The binder covers a largely nonpolar surface on a methyltransferase domain-containing protein, formed by a helix near the start of the chain and several loops, with a few charged side chains alongside. All structures and outcomes described here are computed predictions, and none has been measured.

Target sequence: MPYWQRLFVELPHPGISQSRLIEILEPRPRERLLEIGPGTGYYSLPVAERLDGGRLEILDIQKEMLDHVTRAAGERGIANIAAWEGDAQELIFEDNRFHGAYLTVTLGEVPDQDAALRELARVVKPGGRVVVGEMVFDPHMVTLGSLRERAGRAGLVYERKLGTPLAYFARFRVPNAAR

Starting binder, a 68-residue minibinder: PLSPEDEEFMRMVMRALSNMMLVVRFMRELDDDDDDDDDEENERLRRDYREIFIWLLQLLIRLIRMHQ

Predicted structure:
């Protein structure tokens, strides 16, 4: 029952707003996207609404969080979210399943961040993107410098960020298999 | 000896205060770089820092209320 989790849910998300996620993630109709650690679905619902003819797949190790998001989606008439119980360090998905993936205030909770980033690089298609959001009031915040180093080791190519060192979204690209 | 809840409270307060000081430092560094003529980008960054600072203040207020 950490204080910061209750406050994060109840207060605005400075620097990592829903609109900033939409701007840098660029969800498009017909896409299949992955969200790791959806929390209450704060980002899940707006993203799913942008995927007309597509699907948002959400993954969490806590079934209770997934049930909450599914219920909230149902209340808003959102039918294109699929929930999966699982571990980000060993994703249950096949290679090249997703056009993109994102996680916010989640990577710092994963014991093996390198494994999680390798799995994201595996399940996202060549040319797809991975977006990570972080903010300073998370006691487990991953700094952009640390993120760039780890993502690079996982084969992800840094493209850009939105925000400040204290609250940011960073986008990475899965290299194309050029032929 | 502090309870686990009191220790978490103190950590969160100290983190919020430290982060508020960090925001002030970043804002001063932004102002000190006035040879950079990108006023629009600098204003966007100032807005971000101000929002983070206000959020940290709201966090402190909420922490105090929740701890009582």
């Amino acid at each position: 029952m950490p204080y910061w989790q209750r406050l994060f849910v109840e207060l605005p998300h400075p620097g990592i707003s829903q609109s900033r996620l939409i701007e840098i993630l660029e969800p498009r109709p017909r896409e299949r996207l992955l969200e790791i650690g959806p929390g209450t679905g704060y980002y899940s619902l707006p993203v799913a609404e942008r995927l007309d003819g597509g699907r948002l797949e959400i993954l969490d190790i806590q079934k209770e969080m997934l049930d909450h998001v599914t219920r909230a989606a149902g209340e808003r008439g959102i039918a294109n979210i699929a929930a999966w119980e699982g571990d980000a360090q060993e994703l249950i998905f096949e290679d090249n399943r997703f056009h993109g993936a994102y996680l916010t205030v989640t990577l710092g909770e994963v014991p093996d961040q390198d494994a999680a980033l390798r799995e994201l690089a595996r399940v996202v298609k060549p040319g797809g993107r991975v977006v990570v959001g972080e903010m300073v009031f998370d006691p487990h915040m991953v700094t952009l410098g640390s993120l760039r180093e780890r993502a690079g080791r996982a084969g992800l190519v840094y493209e850009r960020k939105l925000g400040t060192p204290l609250a940011y979204f960073a986008r990475f690209r899965v290299p194309n298999a050029a032929r | 000896p502090l309870s686990p809840e009191d220790e978490e409270f103190m950590r969160m307060v100290m983190r919020a205060l430290s982060n508020m000081m960090l925001v002030v430092r970043f804002m001063r560094e932004l102002d000190d770089d006035d040879d950079d003529d990108d006023d629009e980008e600098n204003e966007r960054l100032r807005r971000d820092y101000r929002e983070i600072f206000i959020w940290l203040l709201q966090l402190l207020i909420r922490l105090i209320r929740m701890h009582q």

The binder's first helix lies against target Trp4, Val136, Pro139, Pro165 and Leu166. Its second runs from target Thr164 and Arg20, past Pro14 and Phe137, to Leu7 and Tyr3. Each mutant is compared with the parent, meaning the best design so far. Residues belong to the binder unless identified as the target's.

Asp48→Asn/Gln58→His alters an aspartate that forms a salt bridge with target Arg20 and rests on Thr164, and a glutamine that grazes target Leu11. The pair is predicted to be strongly unfavorable for binding, and no reliable complex emerges. Asparagine has aspartate's shape without its charge, so loss of the salt bridge is a plausible cause, although the histidine may contribute.

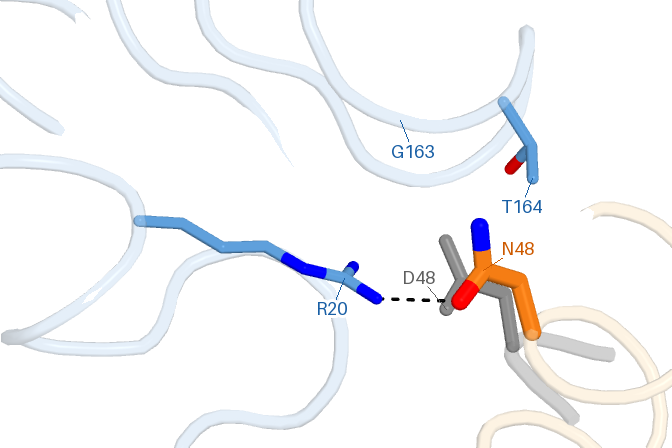
Asp48→Asn beside target Arg20, Gly163 and Thr164, with the old side chain gray, the new one orange and target residues blue. In every panel, a dashed line is a polar contact in that particular model; the text goes by what most predictions agree on, which may be fewer bonds.

In Glu8→Met/Ile52→Leu, the outgoing glutamate only brushes target Pro2 and Tyr3, and the isoleucine sits loosely among target Pro14, Val136, Thr164, Leu166 and Ala167. Predicted binding strength grows greatly, and this mutant becomes the parent. Leu52 packs against target Val136 and Leu166, while Met8 finds no consistent partner. Elsewhere, Arg15 and Asn19 engage target Phe137, and Trp55 reaches target Phe8. Leucine, branching farther from the backbone, may fit this nonpolar hollow better, though the two changes are not separated.

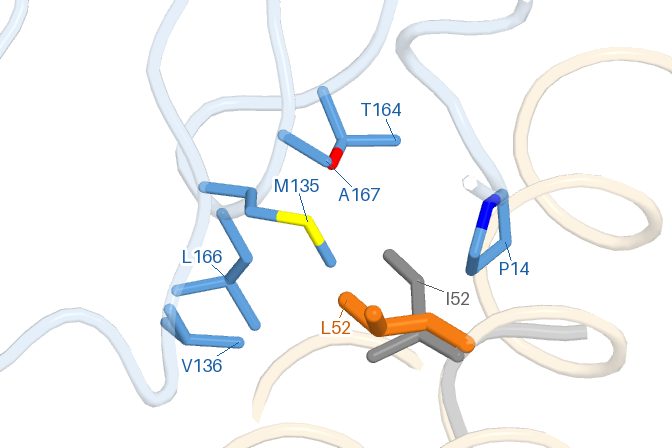
Ile52→Leu among target Pro14, Val136, Leu166 and Ala167.

Met12 lies against target Trp4 and Phe137, while Asn19 touches target Val136 and hydrogen-bonds to the backbone of Phe137. Introducing Met12→Phe/Asn19→His gives no real shift in predicted binding, so the parent stays. Phe12 keeps both partners, and His19 preserves the hydrogen bond while adding packing on target Phe137. Each replacement seems to do much the same job as its predecessor.

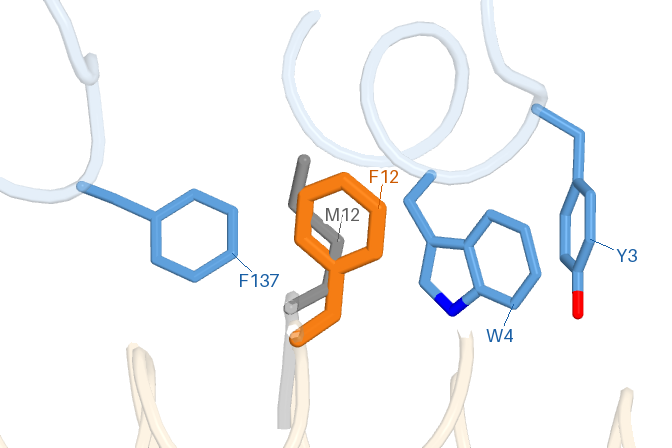
Met12→Phe near target Tyr3, Trp4 and Phe137.

Asn19→Trp/Asp48→Asn replaces that same hydrogen-bonding asparagine together with the partner of target Arg20. The combination is computed to be highly unfavorable for binding, and the binder cannot be placed with confidence. Tryptophan may be too bulky beside target Val136, but the missing charge at position 48 could also account for the result.

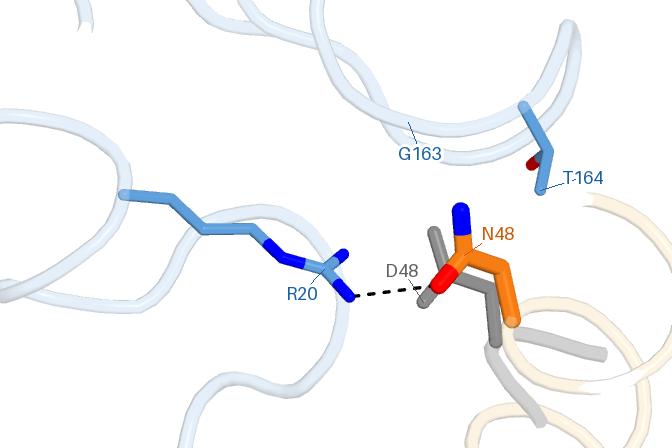
Asp48→Asn beside target Arg20, Gly163 and Thr164.

Tyr49→Gly/Glu51→Arg removes a ring lying on target Thr164 and Leu166 and reverses a charge at the fringe of target Pro14. Expected binding strength shrinks sharply, with no dependable bound arrangement. Glycine would leave the target loop uncovered and may loosen the helix, while arginine adds positive charge in the neighborhood of target Arg20.

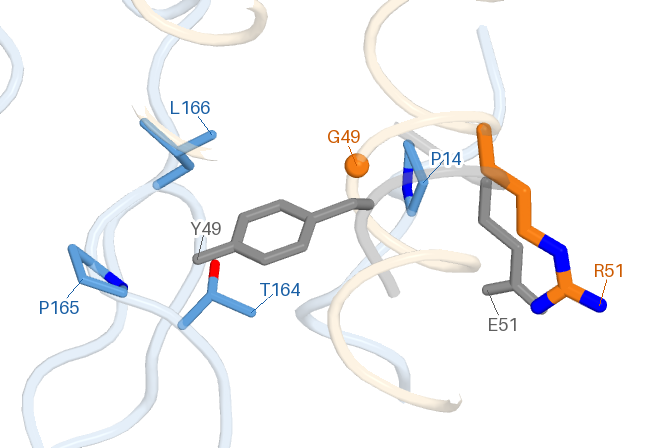
Tyr49→Gly/Glu51→Arg with target Pro14, Thr164, Pro165 and Leu166.

Leu52 rests on target Val136 and Leu166, and Leu59 on target Leu7, Leu11 and Phe137. Introducing Leu52→Trp/Leu59→Val brings a steep decline in modelled binding. Trp52 extends its contacts to target Pro14, Met135 and Ala167, but Val59 retains only Phe137. Met12 also loses target Trp4, and Leu22 loses target Leu166. The large ring may prop the first helix away from the surface, while valine appears too short for its site.

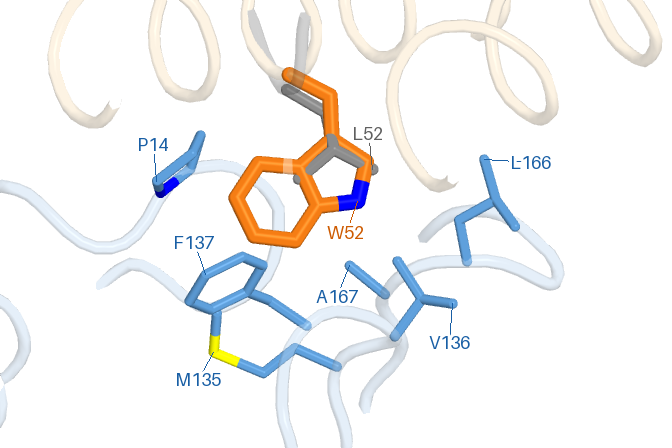
Leu52→Trp among target Pro14, Met135, Val136, Leu166 and Ala167.

Arg15→Lys/Glu51→Arg changes an arginine stretched over target Phe137 and Pro139, and the glutamate near target Pro14. This is predicted to be very unfavorable for binding. Lys15 keeps only target Phe137, and Arg51 sits close to the like charge of target Arg20. Repulsion and reduced packing probably outweigh a new contact between Arg62 and target Leu11.

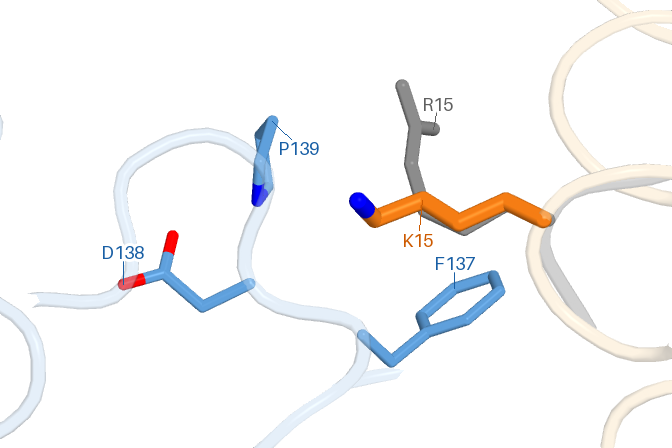
Arg15→Lys near target Phe137, Asp138 and Pro139.

Leu52→Val/Leu59→Val shortens the leucines that cover target Val136 and Leu166 at one site and Leu7, Leu11 and Phe137 at the other. Computed binding strength falls a long way. Val52 hardly reaches the target, and Val59 again holds only target Phe137, although Met8 picks up target Tyr3. Being nonpolar is apparently not enough here, since the side chains must also span the gap.

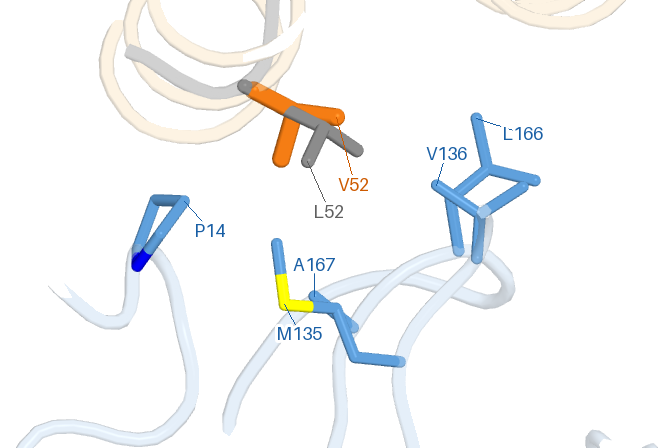
Leu52→Val among target Pro14, Val136, Leu166 and Ala167.

Ala16 sits against target Phe137, and Asp48 pairs with target Arg20. Introducing Ala16→Tyr/Asp48→Ser produces a large decline in predicted binding and leaves no credible complex. Tyrosine may crowd a spot that suits alanine, and serine cannot form the salt bridge, so either change could be responsible.

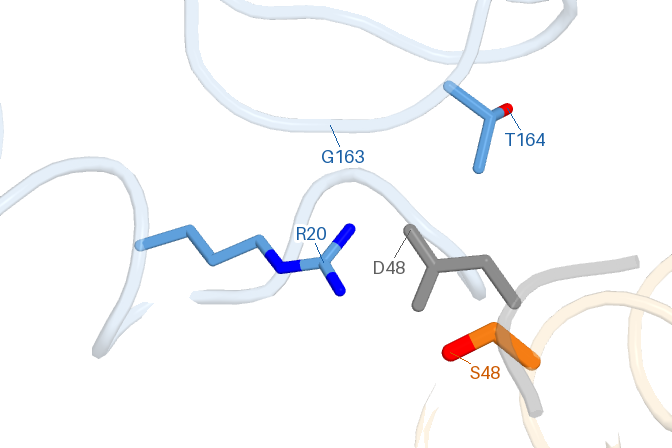
Asp48→Ser beside target Arg20, Gly163 and Thr164.

Leu45→Thr/Leu52→Lys replaces one leucine that skims target Gly163 and Thr164 and another seated on target Val136 and Leu166. The pair is modelled as strongly unfavorable for binding, with the binder's position left uncertain. The cost of burying lysine's charge among nonpolar residues is the likelier explanation, though threonine is also a poorer helix former than leucine.

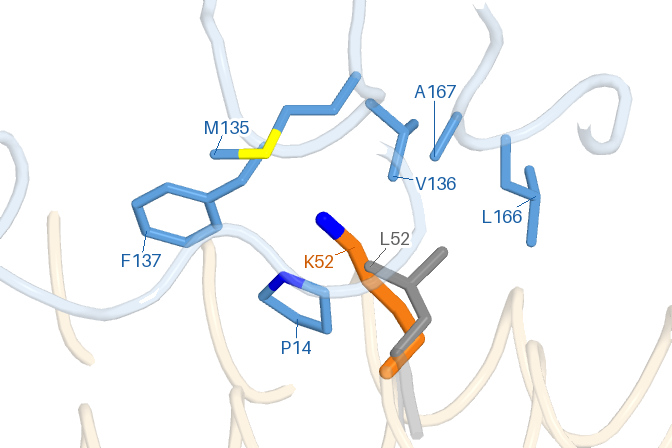
Leu52→Lys among target Pro14, Val136, Leu166 and Ala167.

In Leu59→Ile/Leu63→Ile, the first leucine contacts target Leu7, Leu11 and Phe137, and the second only Leu7. Predicted binding strength grows, and this mutant is the new parent. Ile59 keeps all its partners, while Ile63 adds target Phe137. Size and hydrophobicity are unchanged, so the gain presumably comes from a closer fit of shape at one or both positions.

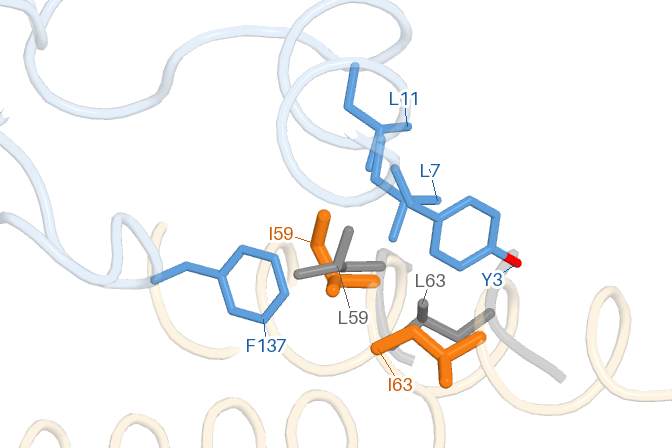
Leu59→Ile/Leu63→Ile with target Tyr3, Leu7, Leu11 and Phe137.

Asp48 and Tyr49 both rest on target Thr164, the former also pairing with target Arg20 and the latter covering target Leu166. Introducing Asp48→Thr/Tyr49→Val causes a severe decline in expected binding, and no trustworthy complex results. Losing the charge and the ring together probably undermines this end of the interface, and adjacent β-branched residues may also weaken the helix.

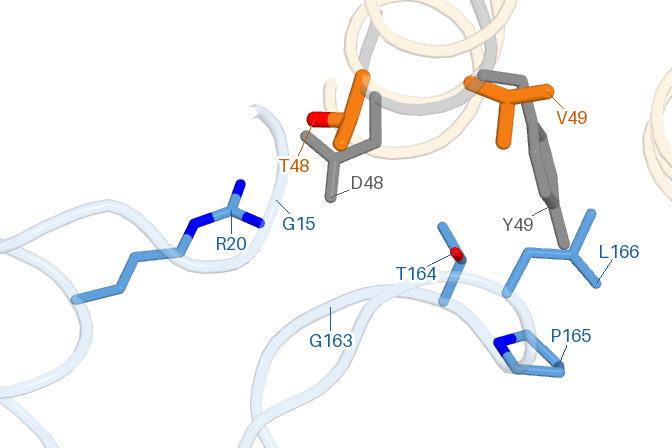
Asp48→Thr/Tyr49→Val laid onto the parent's pose, with target Arg20, Thr164, Pro165 and Leu166.

Phe26→Trp/Ile59→Leu enlarges the ring on target Pro165 and Leu166 and reverts the isoleucine on target Leu7, Leu11 and Phe137. It is predicted to be highly unfavorable for binding, and the binder has no well-defined placement. Because earlier parents accommodate Leu59, suspicion falls mainly on the bulk of tryptophan, although leucine may fit less well alongside Ile63.

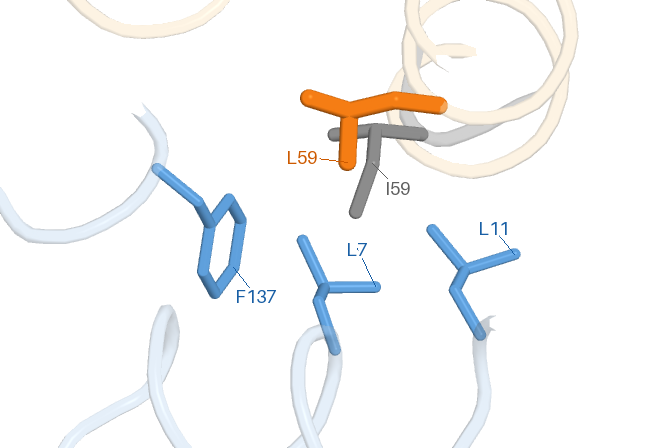
Ile59→Leu near target Leu7, Leu11 and Phe137.

Trp55→Gly/Met66→Ala trims two large side chains. The tryptophan touches target Phe8, Leu11, Pro14, Met135 and Phe137 and hydrogen-bonds to the backbone of Pro12, while the methionine lies on target Tyr3 and Leu7. Modelled binding strength grows, and the mutant takes over as parent. Gly55 merely brushes target Pro14, and Ala66 keeps both partners. Glu5 and Met8 gain packing on target Tyr3 and Trp4 respectively, but Leu52 loses target Val136, Arg62 loses its salt bridge to target Glu10, and Arg44 nears the like charge of target Lys161. These contacts do not readily explain the gain. One possibility is that removing bulk lets the helices settle more comfortably on the surface.

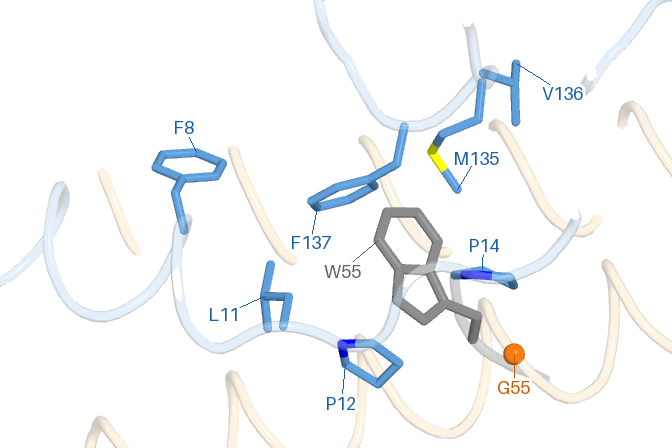
Trp55→Gly among target Phe8, Leu11, Pro12, Pro14, Met135 and Phe137.

In this parent, Glu5 touches target Tyr3 and Met12 touches target Leu7. Introducing Glu5→Asp/Met12→Leu leaves predicted binding about level, and neither change is kept. Asp5 retains its contact and adds a hydrogen bond to target Trp4, while Leu12 trades target Leu7 for Trp4. Position 12 seems to accept several nonpolar shapes.

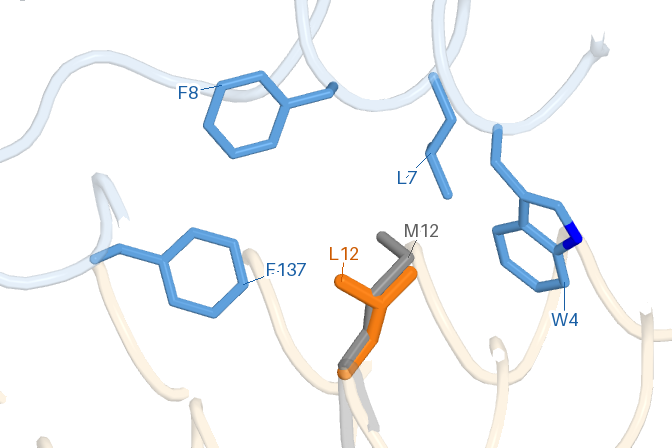
Met12→Leu near target Trp4, Leu7, Phe8 and Phe137.

Glu5→Asp/Arg62→Met shortens the glutamate on target Tyr3 and replaces an arginine that packs on target Leu11 and Pro12 and hydrogen-bonds to the backbone of Glu10. The pair is computed to be roughly neutral for binding, so the parent stands. Asp5 again bonds to target Trp4, Met62 packs on target Leu7, Glu10, Leu11 and Pro12, and Arg44 no longer lies near target Lys161. Wider packing may offset the arginine's lost hydrogen bond.

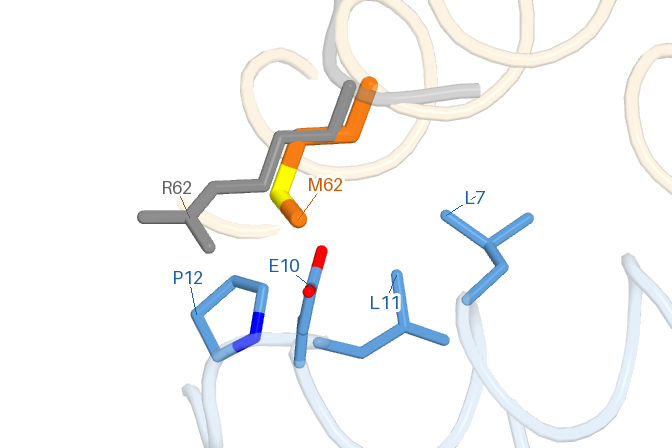
Arg62→Met with target Leu7, Glu10, Leu11 and Pro12.

Met8→Leu/Ala16→Ile alters a methionine on target Trp4 and an alanine now only lightly touching target Phe137. Expected binding strength shrinks. Leu8 keeps its partner and Ile16 packs on target Phe137, but Met12 loses target Leu7, and Leu56 loses target Val136 and Phe137. The larger residue at position 16 may wedge its neighbors off the surface, although Leu8 cannot be excluded.

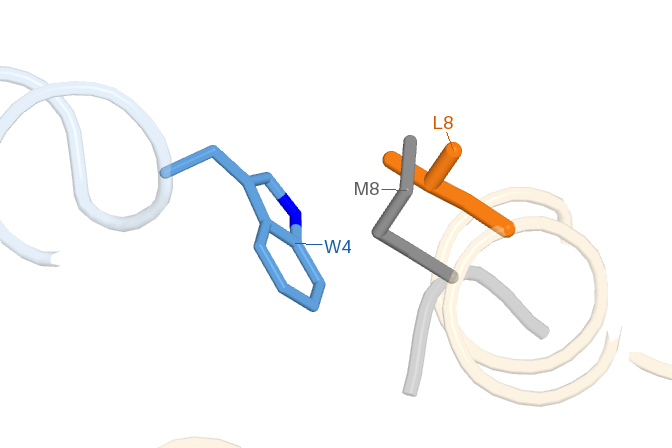
Met8→Leu beside target Trp4.

Asp37 lies in the binder's loop without a lasting target contact, while Arg62 meets target Glu10, Leu11 and Pro12. Introducing Asp37→His/Arg62→Met yields no appreciable shift in predicted binding, and the parent is retained. His37 stays clear of the target, Met62 spreads over the same patch as before, and Ile63 loses target Phe137. The recurring result suggests that position 62 does not need a charge in this parent.

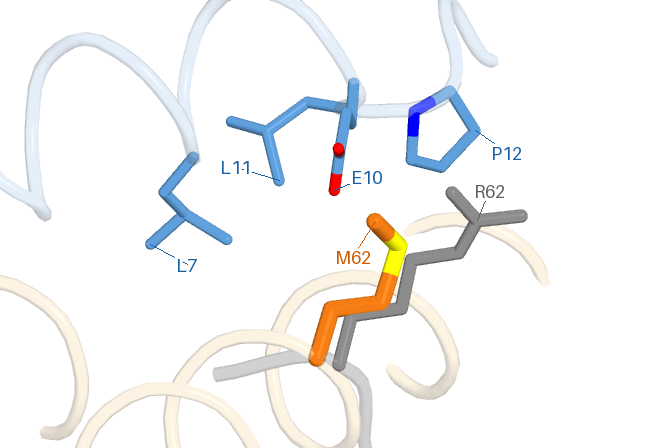
Arg62→Met with target Leu7, Glu10, Leu11 and Pro12.

The best design overall carries Glu8→Met/Ile52→Leu/Trp55→Gly/Leu59→Ile/Leu63→Ile/Met66→Ala. It has a confidently modelled interface and is predicted to bind far better than the starting design.

Final sequence: PLSPEDEMFMRMVMRALSNMMLVVRFMRELDDDDDDDDDEENERLRRDYRELFIGLLQILIRIIRAHQ

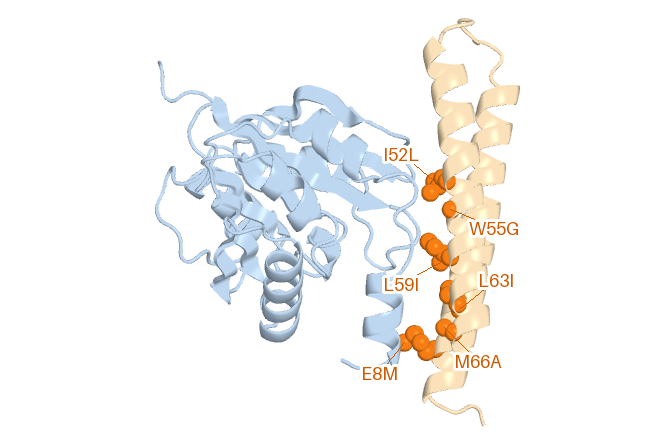
The whole final complex, with the target pale blue, the binder pale orange and side chains that differ from the start as orange spheres.

Since every mutant combines two changes, preferences at single positions remain inferences. The predictions favor a core of medium-sized aliphatic side chains on the second helix: Leu52 against target Pro14, Leu166 and Ala167, Leu56 on target Val136 and Phe137, and Ile59 and Ile63 on the patch around target Leu7, Leu11 and Phe137. They also favor keeping Asp48 opposite target Arg20, and Tyr49, Leu22, Val23 and Phe26 over the target loop from Thr164 to Leu166. Along target Val136, Phe137 and Pro139, they support arginine at 15, a small residue at 16, and asparagine or histidine at 19. Methionine at 8 and small residues at 55 and 66 belong to the preferred combination, while positions 5, 12, 37 and 62 tolerate the alternatives tried.

The predictions disfavor mutants that neutralize position 48, strip the ring from 49, put a positive charge at 51 or 52, shorten 52 or 59 to valine, or add much bulk at 16, 19, 26 or 52. On this target they favor close-fitting nonpolar surfaces, flanked by an acidic partner for Arg20, over large side chains that simply touch more residues.